# Fitting a minibinder to a FAS1-like dehydratase domain

The surface this binder covers combines an exposed strand edge, where backbone groups are available for hydrogen bonding, with neighboring helices and loops that carry a mix of hydrophobic and polar side chains. It belongs to a FAS1-like dehydratase domain-containing protein.

Target sequence: MIDKSHIGAVVSSHTQLVEAGRLRFFAKATGQADPRYSDETAARDAGYPGLPVPPTFLFCLDMEAGGSGSVLKRLNIDLGRILHAEQGFTYHRMAFAGERLSFETKIVDIYDKKGGALEFVVRETRVTNGDGELVAELRNSLVVRN

Starting sequence of the 82-residue minibinder: DLLKEFKEYQKEFLLAIVRAIETGEDPDAALKVLKKLAKKGKIDKNQLEFAREELKAEKKAQKKMKNGKLPKSVSFKAGKNV

Backbone model:
Amino acid sequence: MIDKSHIGAVVSSHTQLVEAGRLRFFAKATGQADPRYSDETAARDAGYPGLPVPPTFLFCLDMEAGGSGSVLKRLNIDLGRILHAEQGFTYHRMAFAGERLSFETKIVDIYDKKGGALEFVVRETRVTNGDGELVAELRNSLVVRN
Amino acid sequence: DLLKEFKEYQKEFLLAIVRAIETGEDPDAALKVLKKLAKKGKIDKNQLEFAREELKAEKKAQKKMKNGKLPKSVSFKAGKNV
Repeated sequence: MIDKSHIGAVVSSHTQLVEAGRLRFFAKATGQADPRYSDETAARDAGYPGLPVPPTFLFCLDMEAGGSGSVLKRLNIDLGRILHAEQGFTYHRMAFAGERLSFETKIVDIYDKKGGALEFVVRETRVTNGDGELVAELRNSLVVRN
Repeated sequence: DLLKEFKEYQKEFLLAIVRAIETGEDPDAALKVLKKLAKKGKIDKNQLEFAREELKAEKKAQKKMKNGKLPKSVSFKAGKNV
């Protein structure tokens, strides 16, 4: 059983530069053909200050700090017992290439089902821009098989 | 060809390979890579399903952003049994 005293713990805190090259690669990788996601002139013509961050790209930026590794190490969980359950995003502001985004992740819940056969670790991540404004909130659920 | 791109963007491409396991990249190439990794035992069915669902969620969310509107929320789930 995972120790519930970890609820409230900050498990990750980092800042990442939104690089245009990574946004262009993400557009290619996700099959996004609209030039506003890969060409800065097209983005500005569409009314953006630069290449916009597409919705799930924030998960990719957050992974720069090692993804789930810090949580697994903190909770002493074997990677082989992990199932990905859910990933959610709540958006408040758009972000663009050239911004520095800060990510702070907390464990917000630990619970079990099936008499402890499945344990759930829920994390929430606050994403803020260089002015301290909230950009997004990420929510991730991992399942540990026992 | 892929090796040349890999050499130039090694860190991002390693993350993109991991993300192809979880999020997807070029729909045709990403799906083929994910299926090969699953066949080799490098990723399991849960990871493959998670990556497929994220790609679907991204495409749907990007359509909502087409007119400069930010979606209120995006979510996806993997595994019907969790």

All structures and binding outcomes here are computed predictions, with no measurements behind them.

At the start, the binder's strand pairs with the target's strand edge through backbone hydrogen bonds spanning target A85 to Y91. Binder helix 3 lies across target F26, T30, P55 and T56. Each round makes one or more substitutions in the current lead, the best design so far, and is judged against it.

## The loop after helix 3 and the end of helix 1

Round 1 tries M65V/L70G in the loop leading to the binder's strand. M65 rests on target P55, while L70 lies against target Y91, H92, R93 and M94. I'd call the pair a loser for predicted binding, and it is dropped. The variant cannot be placed on the target with confidence, so there are no new contacts to read. Glycine removes a hydrophobic side chain and loosens the backbone, which may unseat the loop.

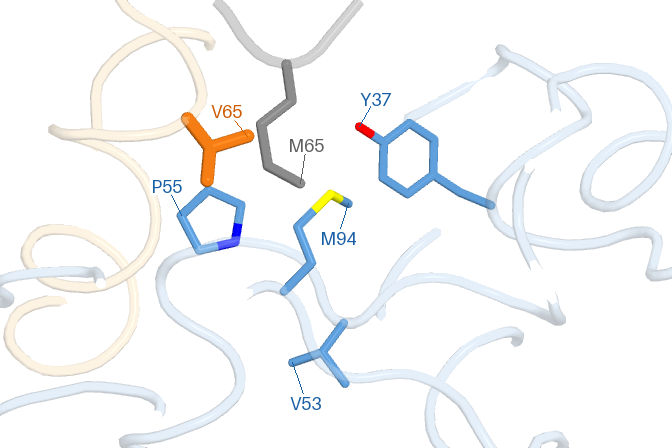
M65V near target Y37, V53, P55 and M94, overlaid on the earlier pose, with the old side chain gray, the new one orange and target residues blue. Dashes in these pictures mark polar contacts in a single prediction; the text counts only contacts that most of the models share.

Round 2 tries I21S in helix 1, where the isoleucine has no consistent contact with the target. If I21S is introduced, the predicted verdict is little change, and the lead stays. The serine meets target F25 and K28, and binder F13 reaches target M63, but these added contacts bring no clear benefit.

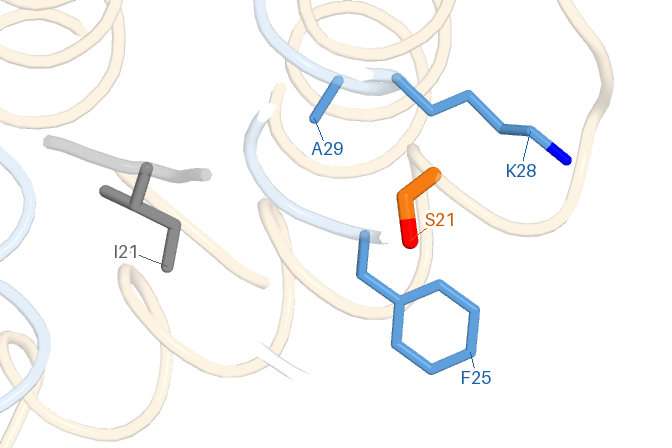
I21S near target F25, K28 and A29, with the old binder overlaid on the new pose.

Round 3 takes M65V alone, shortening the side chain that rests on target P55. With this substitution, the binder is predicted to bind much as before, so methionine stays. Valine only grazes target Y37, while binder E58 and Q62 pick up contact with target P55. This suggests that the loss in round 1 comes from L70G, alone or in combination.

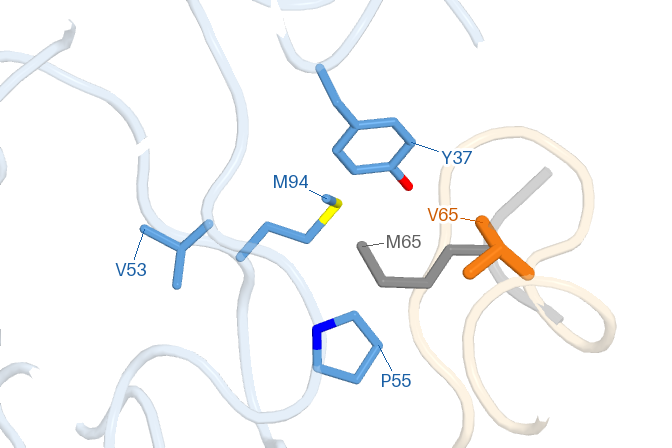
M65V with target Y37, V53, P55 and M94.

Round 4 tries G24A in the loop after helix 1, where glycine makes no lasting target contact. The variant's predicted affinity comes out far ahead, and it becomes the current lead. The new methyl group sits on target A29. Along helix 1, binder F6, Y9 and F13 now meet target L72, L79 and M63 respectively, although helix 3 gives up some contacts. Alanine restricts the backbone more than glycine does, so it may help settle the whole helix against the target.

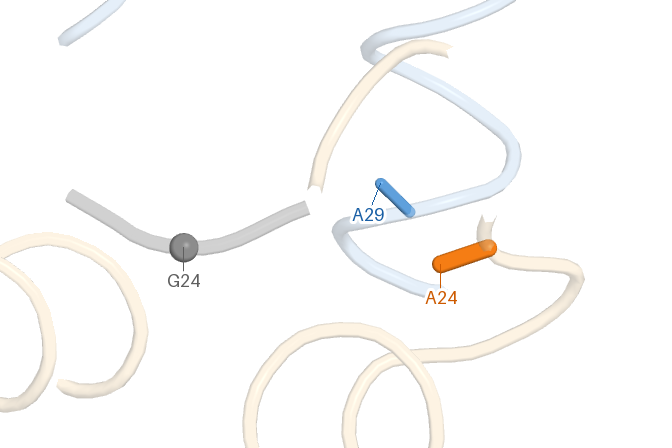
G24A beside target A29, with the old binder overlaid on the new pose.

## The paired strand and the helical contacts

Round 5 tries K77R on the binder's strand, where lysine lies against target E86. It makes no appreciable difference to modelled binding and is not kept. Arginine forms a salt bridge with target E86, but contacts elsewhere are traded, and an ion pair at a protein surface may barely repay the cost of shedding water.

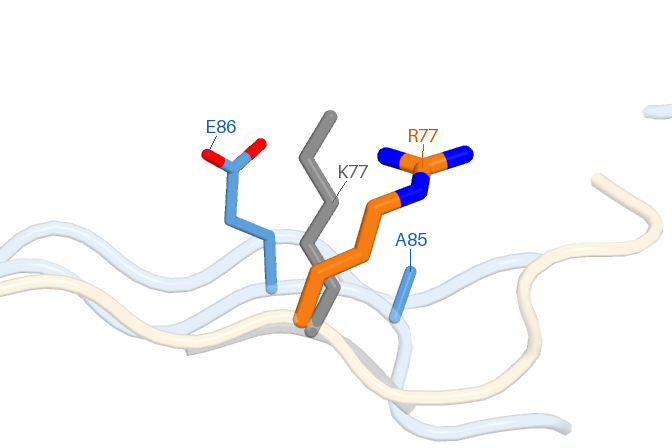
K77R with target A85 and E86.

Round 6 combines E22K/S73F. In helix 1, E22 leans on target F25; on the strand, S73 brushes target F89, T90 and Y91. This variant is a weaker predicted binder than the current lead and is set aside. Phenylalanine settles against target G88 and F89, but lysine holds no steady contact. Losing the contact with target F25 or reversing the charge could be responsible, though neither substitution is tested alone.

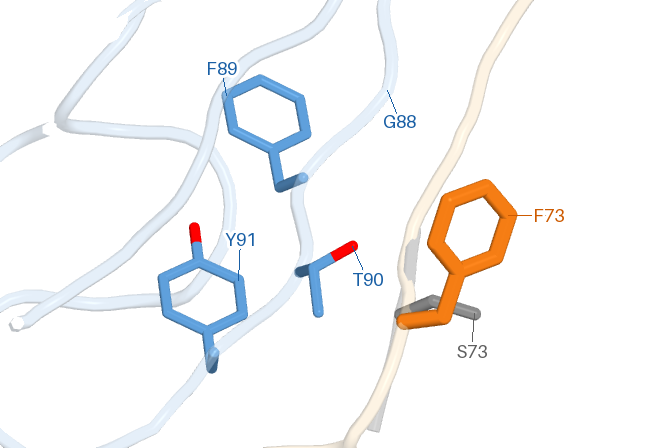
S73F with target G88, F89, T90 and Y91.

Round 7 tries F76L. This strand residue makes a backbone hydrogen bond with target Q87 and nestles against target Q87 and F89. I'd call F76L about neutral for predicted binding, and phenylalanine stays. Leucine keeps only a faint contact with target Q87, while binder K77 gains a salt bridge to target E86, which may compensate.

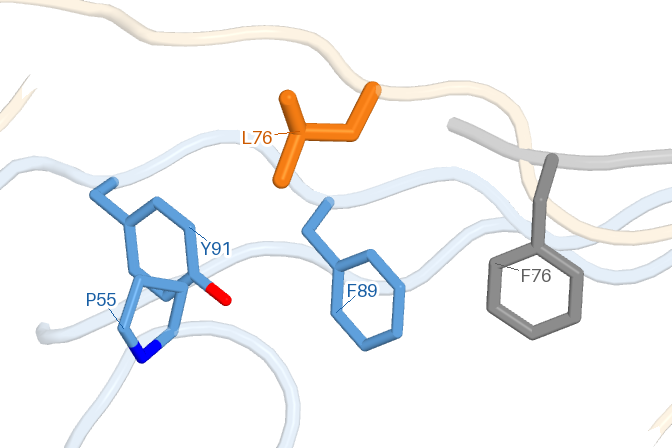
F76L near target P55, F89 and Y91, with the old binder overlaid on the new pose.

## The faces of helices 1 and 3

Round 8 tries A20Q in helix 1, where alanine just reaches target A29. If A20Q is introduced, the computed verdict is impairment, so alanine remains. Glutamine finds no stable partner, and binder I21 and E22 lose their contacts with target A29 and F25 respectively. The longer side chain may disturb how this end of the helix sits.

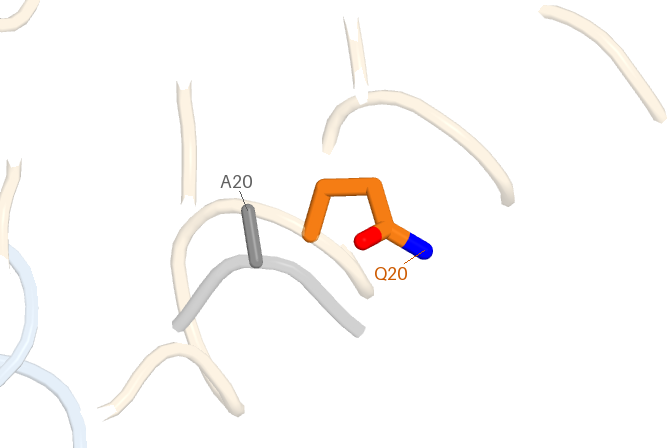
A20Q, with no target residue close enough to be drawn.

Round 9 tries Q62M in helix 3. The glutamine hydrogen bonds to target T30 and lies against target Q32. With methionine, the binder is expected to bind less readily, and the lead is unchanged. The new side chain touches target G31 and Q32, but the hydrogen bond is gone. This spot seems to prefer a polar amide to a hydrophobic group of similar size.

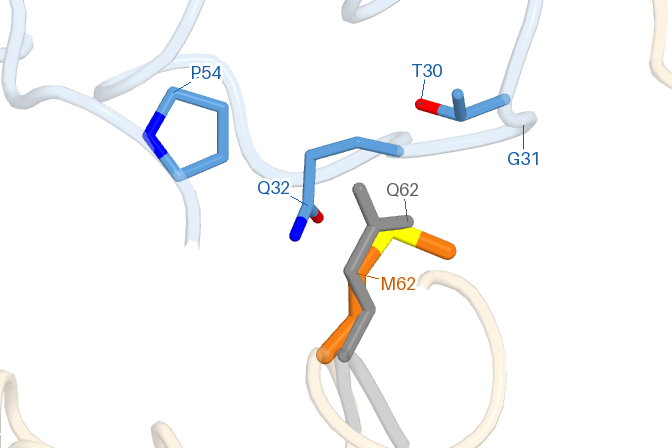
Q62M with target T30, G31, Q32 and P54.

Round 10 tries F6Y early in helix 1, where the ring rests on target L72 and L79. Its predicted affinity comes out ahead, and F6Y joins the lead. Tyrosine keeps that packing, adds target K73, and hydrogen bonds to the backbone of target L72 and I77. The likely advantage is that the hydroxyl satisfies backbone groups at the rim of a hydrophobic patch while the ring still covers it.

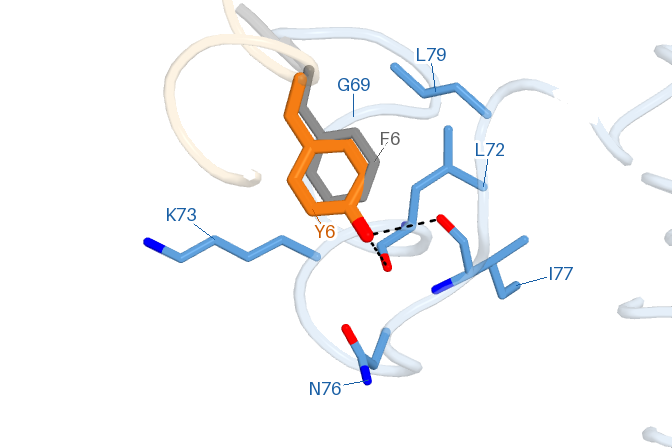
F6Y with target G69, L72, K73, N76, I77 and L79.

Round 11 tries Y9R, one helical turn along. This tyrosine lies on target L79 and I82 and hydrogen bonds to target H84. The substitution hurts predicted binding and is discarded. Arginine retains only target L79, and binder Y6 loses its hydrogen bond to target I77. A flexible, charged side chain is probably a poor replacement for a ring that supplies both a hydrophobic face and a well-placed hydroxyl.

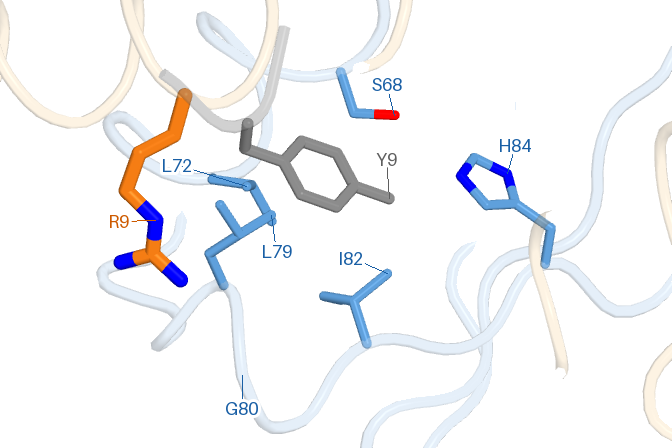
Y9R with target S68, L72, L79, G80, I82 and H84.

## The strand edge and the patch around target F25 and F26

Round 12 combines L2R/K77A/A78Q. Binder L2 skims target N76, K77 lies against target E86, and A78 pairs its backbone with target A85. As a variant of the current lead, this is a far weaker predicted binder, and none of it is kept. Locally little changes: arginine skims target N76 through D78, and the other two positions keep their contacts. Elsewhere, binder Y9 and N46 both lose hydrogen bonds to target H84. That disturbance may matter, but it cannot be assigned to one substitution.

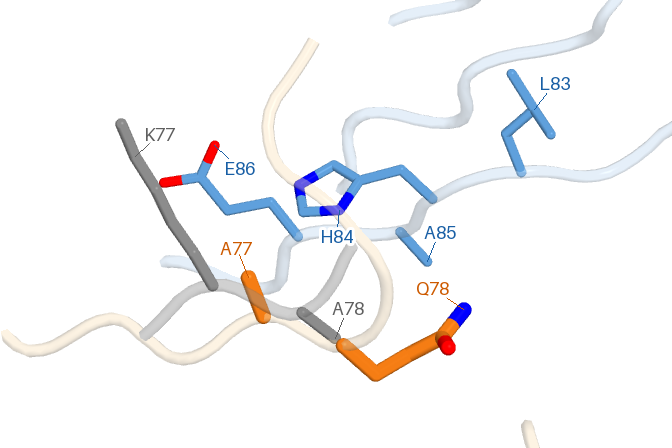
A78Q and K77A with target L83, H84, A85 and E86.

Round 13 tries I21A. In the current lead, the isoleucine sits against target F25 and F26. I'd call I21A a loser for modelled binding, so isoleucine stays. Alanine only brushes target F25 and A29, and binder Y9 loses its bond to target H84. Hydrophobic bulk appears useful beside these rings. The tolerance for serine in round 2 fits this reading, since the isoleucine in the starting design has no contact to lose.

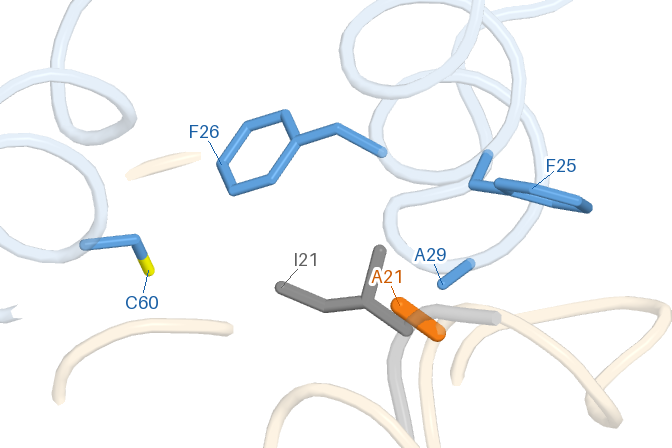
I21A with target F25, F26, A29 and C60.

Round 14 pairs two loop substitutions, E25D/G79A. Binder E25 forms a salt bridge with target K28, and G79 lightly touches target L83 and H84. If both are introduced, the predicted verdict is improvement, and both are carried forward. Aspartate preserves the salt bridge, while alanine fits against target L83 and A85 and makes a backbone hydrogen bond with the latter. Firmer contact at the end of the strand is a plausible cause, though the shorter acid may also contribute. Binder A24 loses contact with target A29, hinting that this particular contact is dispensable.

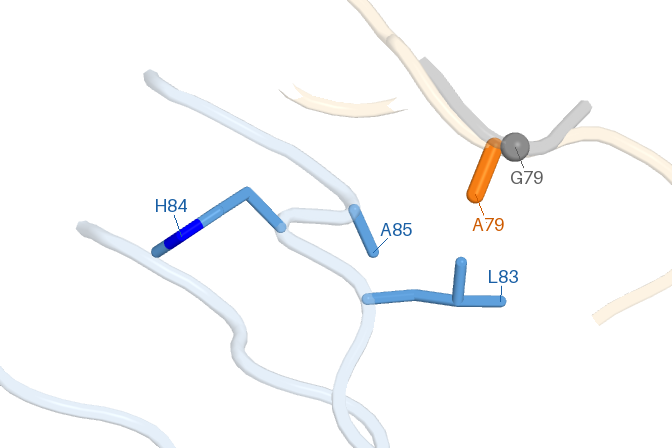
G79A with target L83, H84 and A85.

Round 15 combines E12N/E54Q/S73T. In helix 1, E12 has no regular target partner; in helix 3, E54 rests on target T56; and S73 grazes target F89 and T90. The binder is now predicted to bind more readily, and this variant becomes the current lead. Asparagine stays off the interface, glutamine hydrogen bonds to target T56, and threonine meets target T90. The backbones of binder N67 and G68 gain bonds to target R36 and Y37, while binder A79 loses its backbone bond. Threonine's preference for strands and the neutral amide may both help, but their shares cannot be separated.

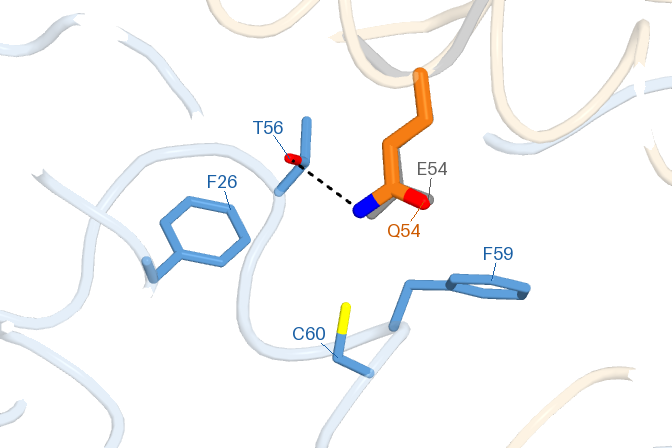
E54Q with target F26, T56, F59 and C60.

Round 16 tries I21S/K59H. Binder I21 still lies on target F25 and F26, while K59 in helix 3 has no persistent contact. The variant's computed affinity comes out behind, and the lead stands. Serine keeps target F25 but loses F26, and histidine scarcely reaches target T30. As with I21A, lost hydrophobic packing is a likely reason, although K59H may play a part.

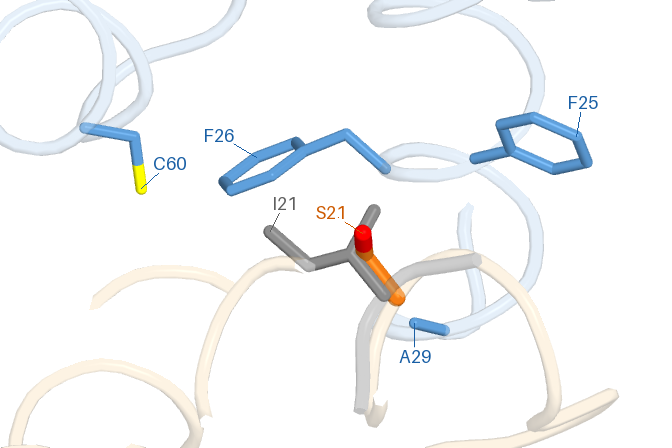
I21S with target F25, F26, A29 and C60.

Round 17 combines I21S/P27V/K77R. Binder I21 covers target F25 and F26, P27 in helix 2 sits on target T30 and G31, and K77 touches target E86. Together the substitutions greatly hurt predicted binding and are dropped. Serine again loses target F26. Valine gives up target G31 but gains a backbone hydrogen bond to target A29, and arginine forms its salt bridge to target E86. Binder Y9 also loses its bond to target H84. Since K77R alone is about neutral in an earlier lead, suspicion falls on the smaller residue at 21 and the loss of proline's rigidity.

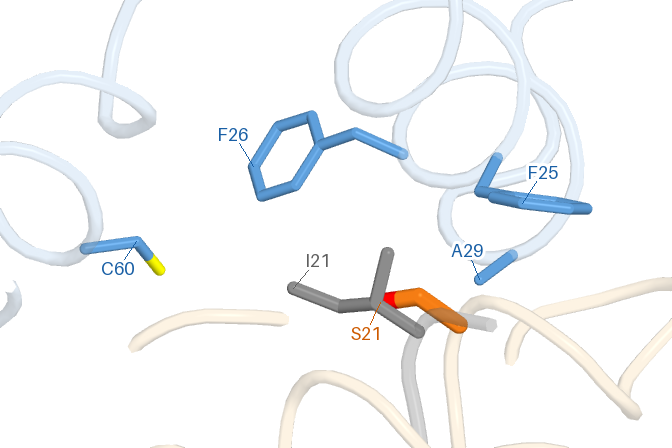
I21S beside target F25, F26, A29 and C60.

## The whole interface

The best design overall is the lead from round 15, carrying F6Y/E12N/G24A/E25D/E54Q/S73T/G79A. It is predicted to bind far better than the starting design, and its interface is modelled with confidence.

Final sequence: DLLKEYKEYQKNFLLAIVRAIETADDPDAALKVLKKLAKKGKIDKNQLEFAREQLKAEKKAQKKMKNGKLPKTVSFKAAKNV

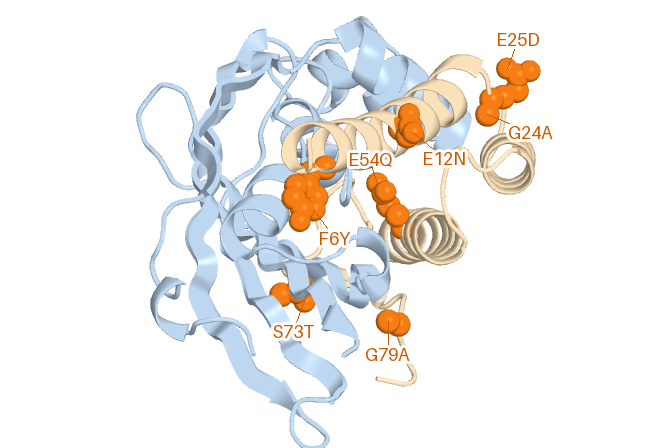
The final complex, with the target pale blue, the binder pale orange and side chains that differ from the start as orange spheres.

The predictions favor a binder whose helix 1 covers the target's hydrophobic patches. Tyrosines at binder positions 6 and 9 combine ring packing around target L79 with hydrogen bonds, and a bulky hydrophobic residue at 21 covers target F25 and F26. Nearby, alanine is preferred to glutamine at binder position 20 and to glycine at 24, and an acid at 25 pairs with target K28.

In helix 3, the favored design places polar side chains against target threonines: binder Q54 and E58 at target T56, and binder Q62 at target T30. It keeps binder L70 in the following loop and the backbone pairing along the target's strand edge. Threonine at 73 and alanine at 79 add packing there, though each arrives with other substitutions.

The predictions argue against shrinking binder I21 once it is engaged, putting arginine at 9, replacing the amide at 62 with methionine and, less directly, putting glycine at 70. They show little response to valine at 65, leucine at 76 or an added salt bridge at 77. What they favor most consistently is hydrophobic coverage with its neighboring hydrogen bonds intact.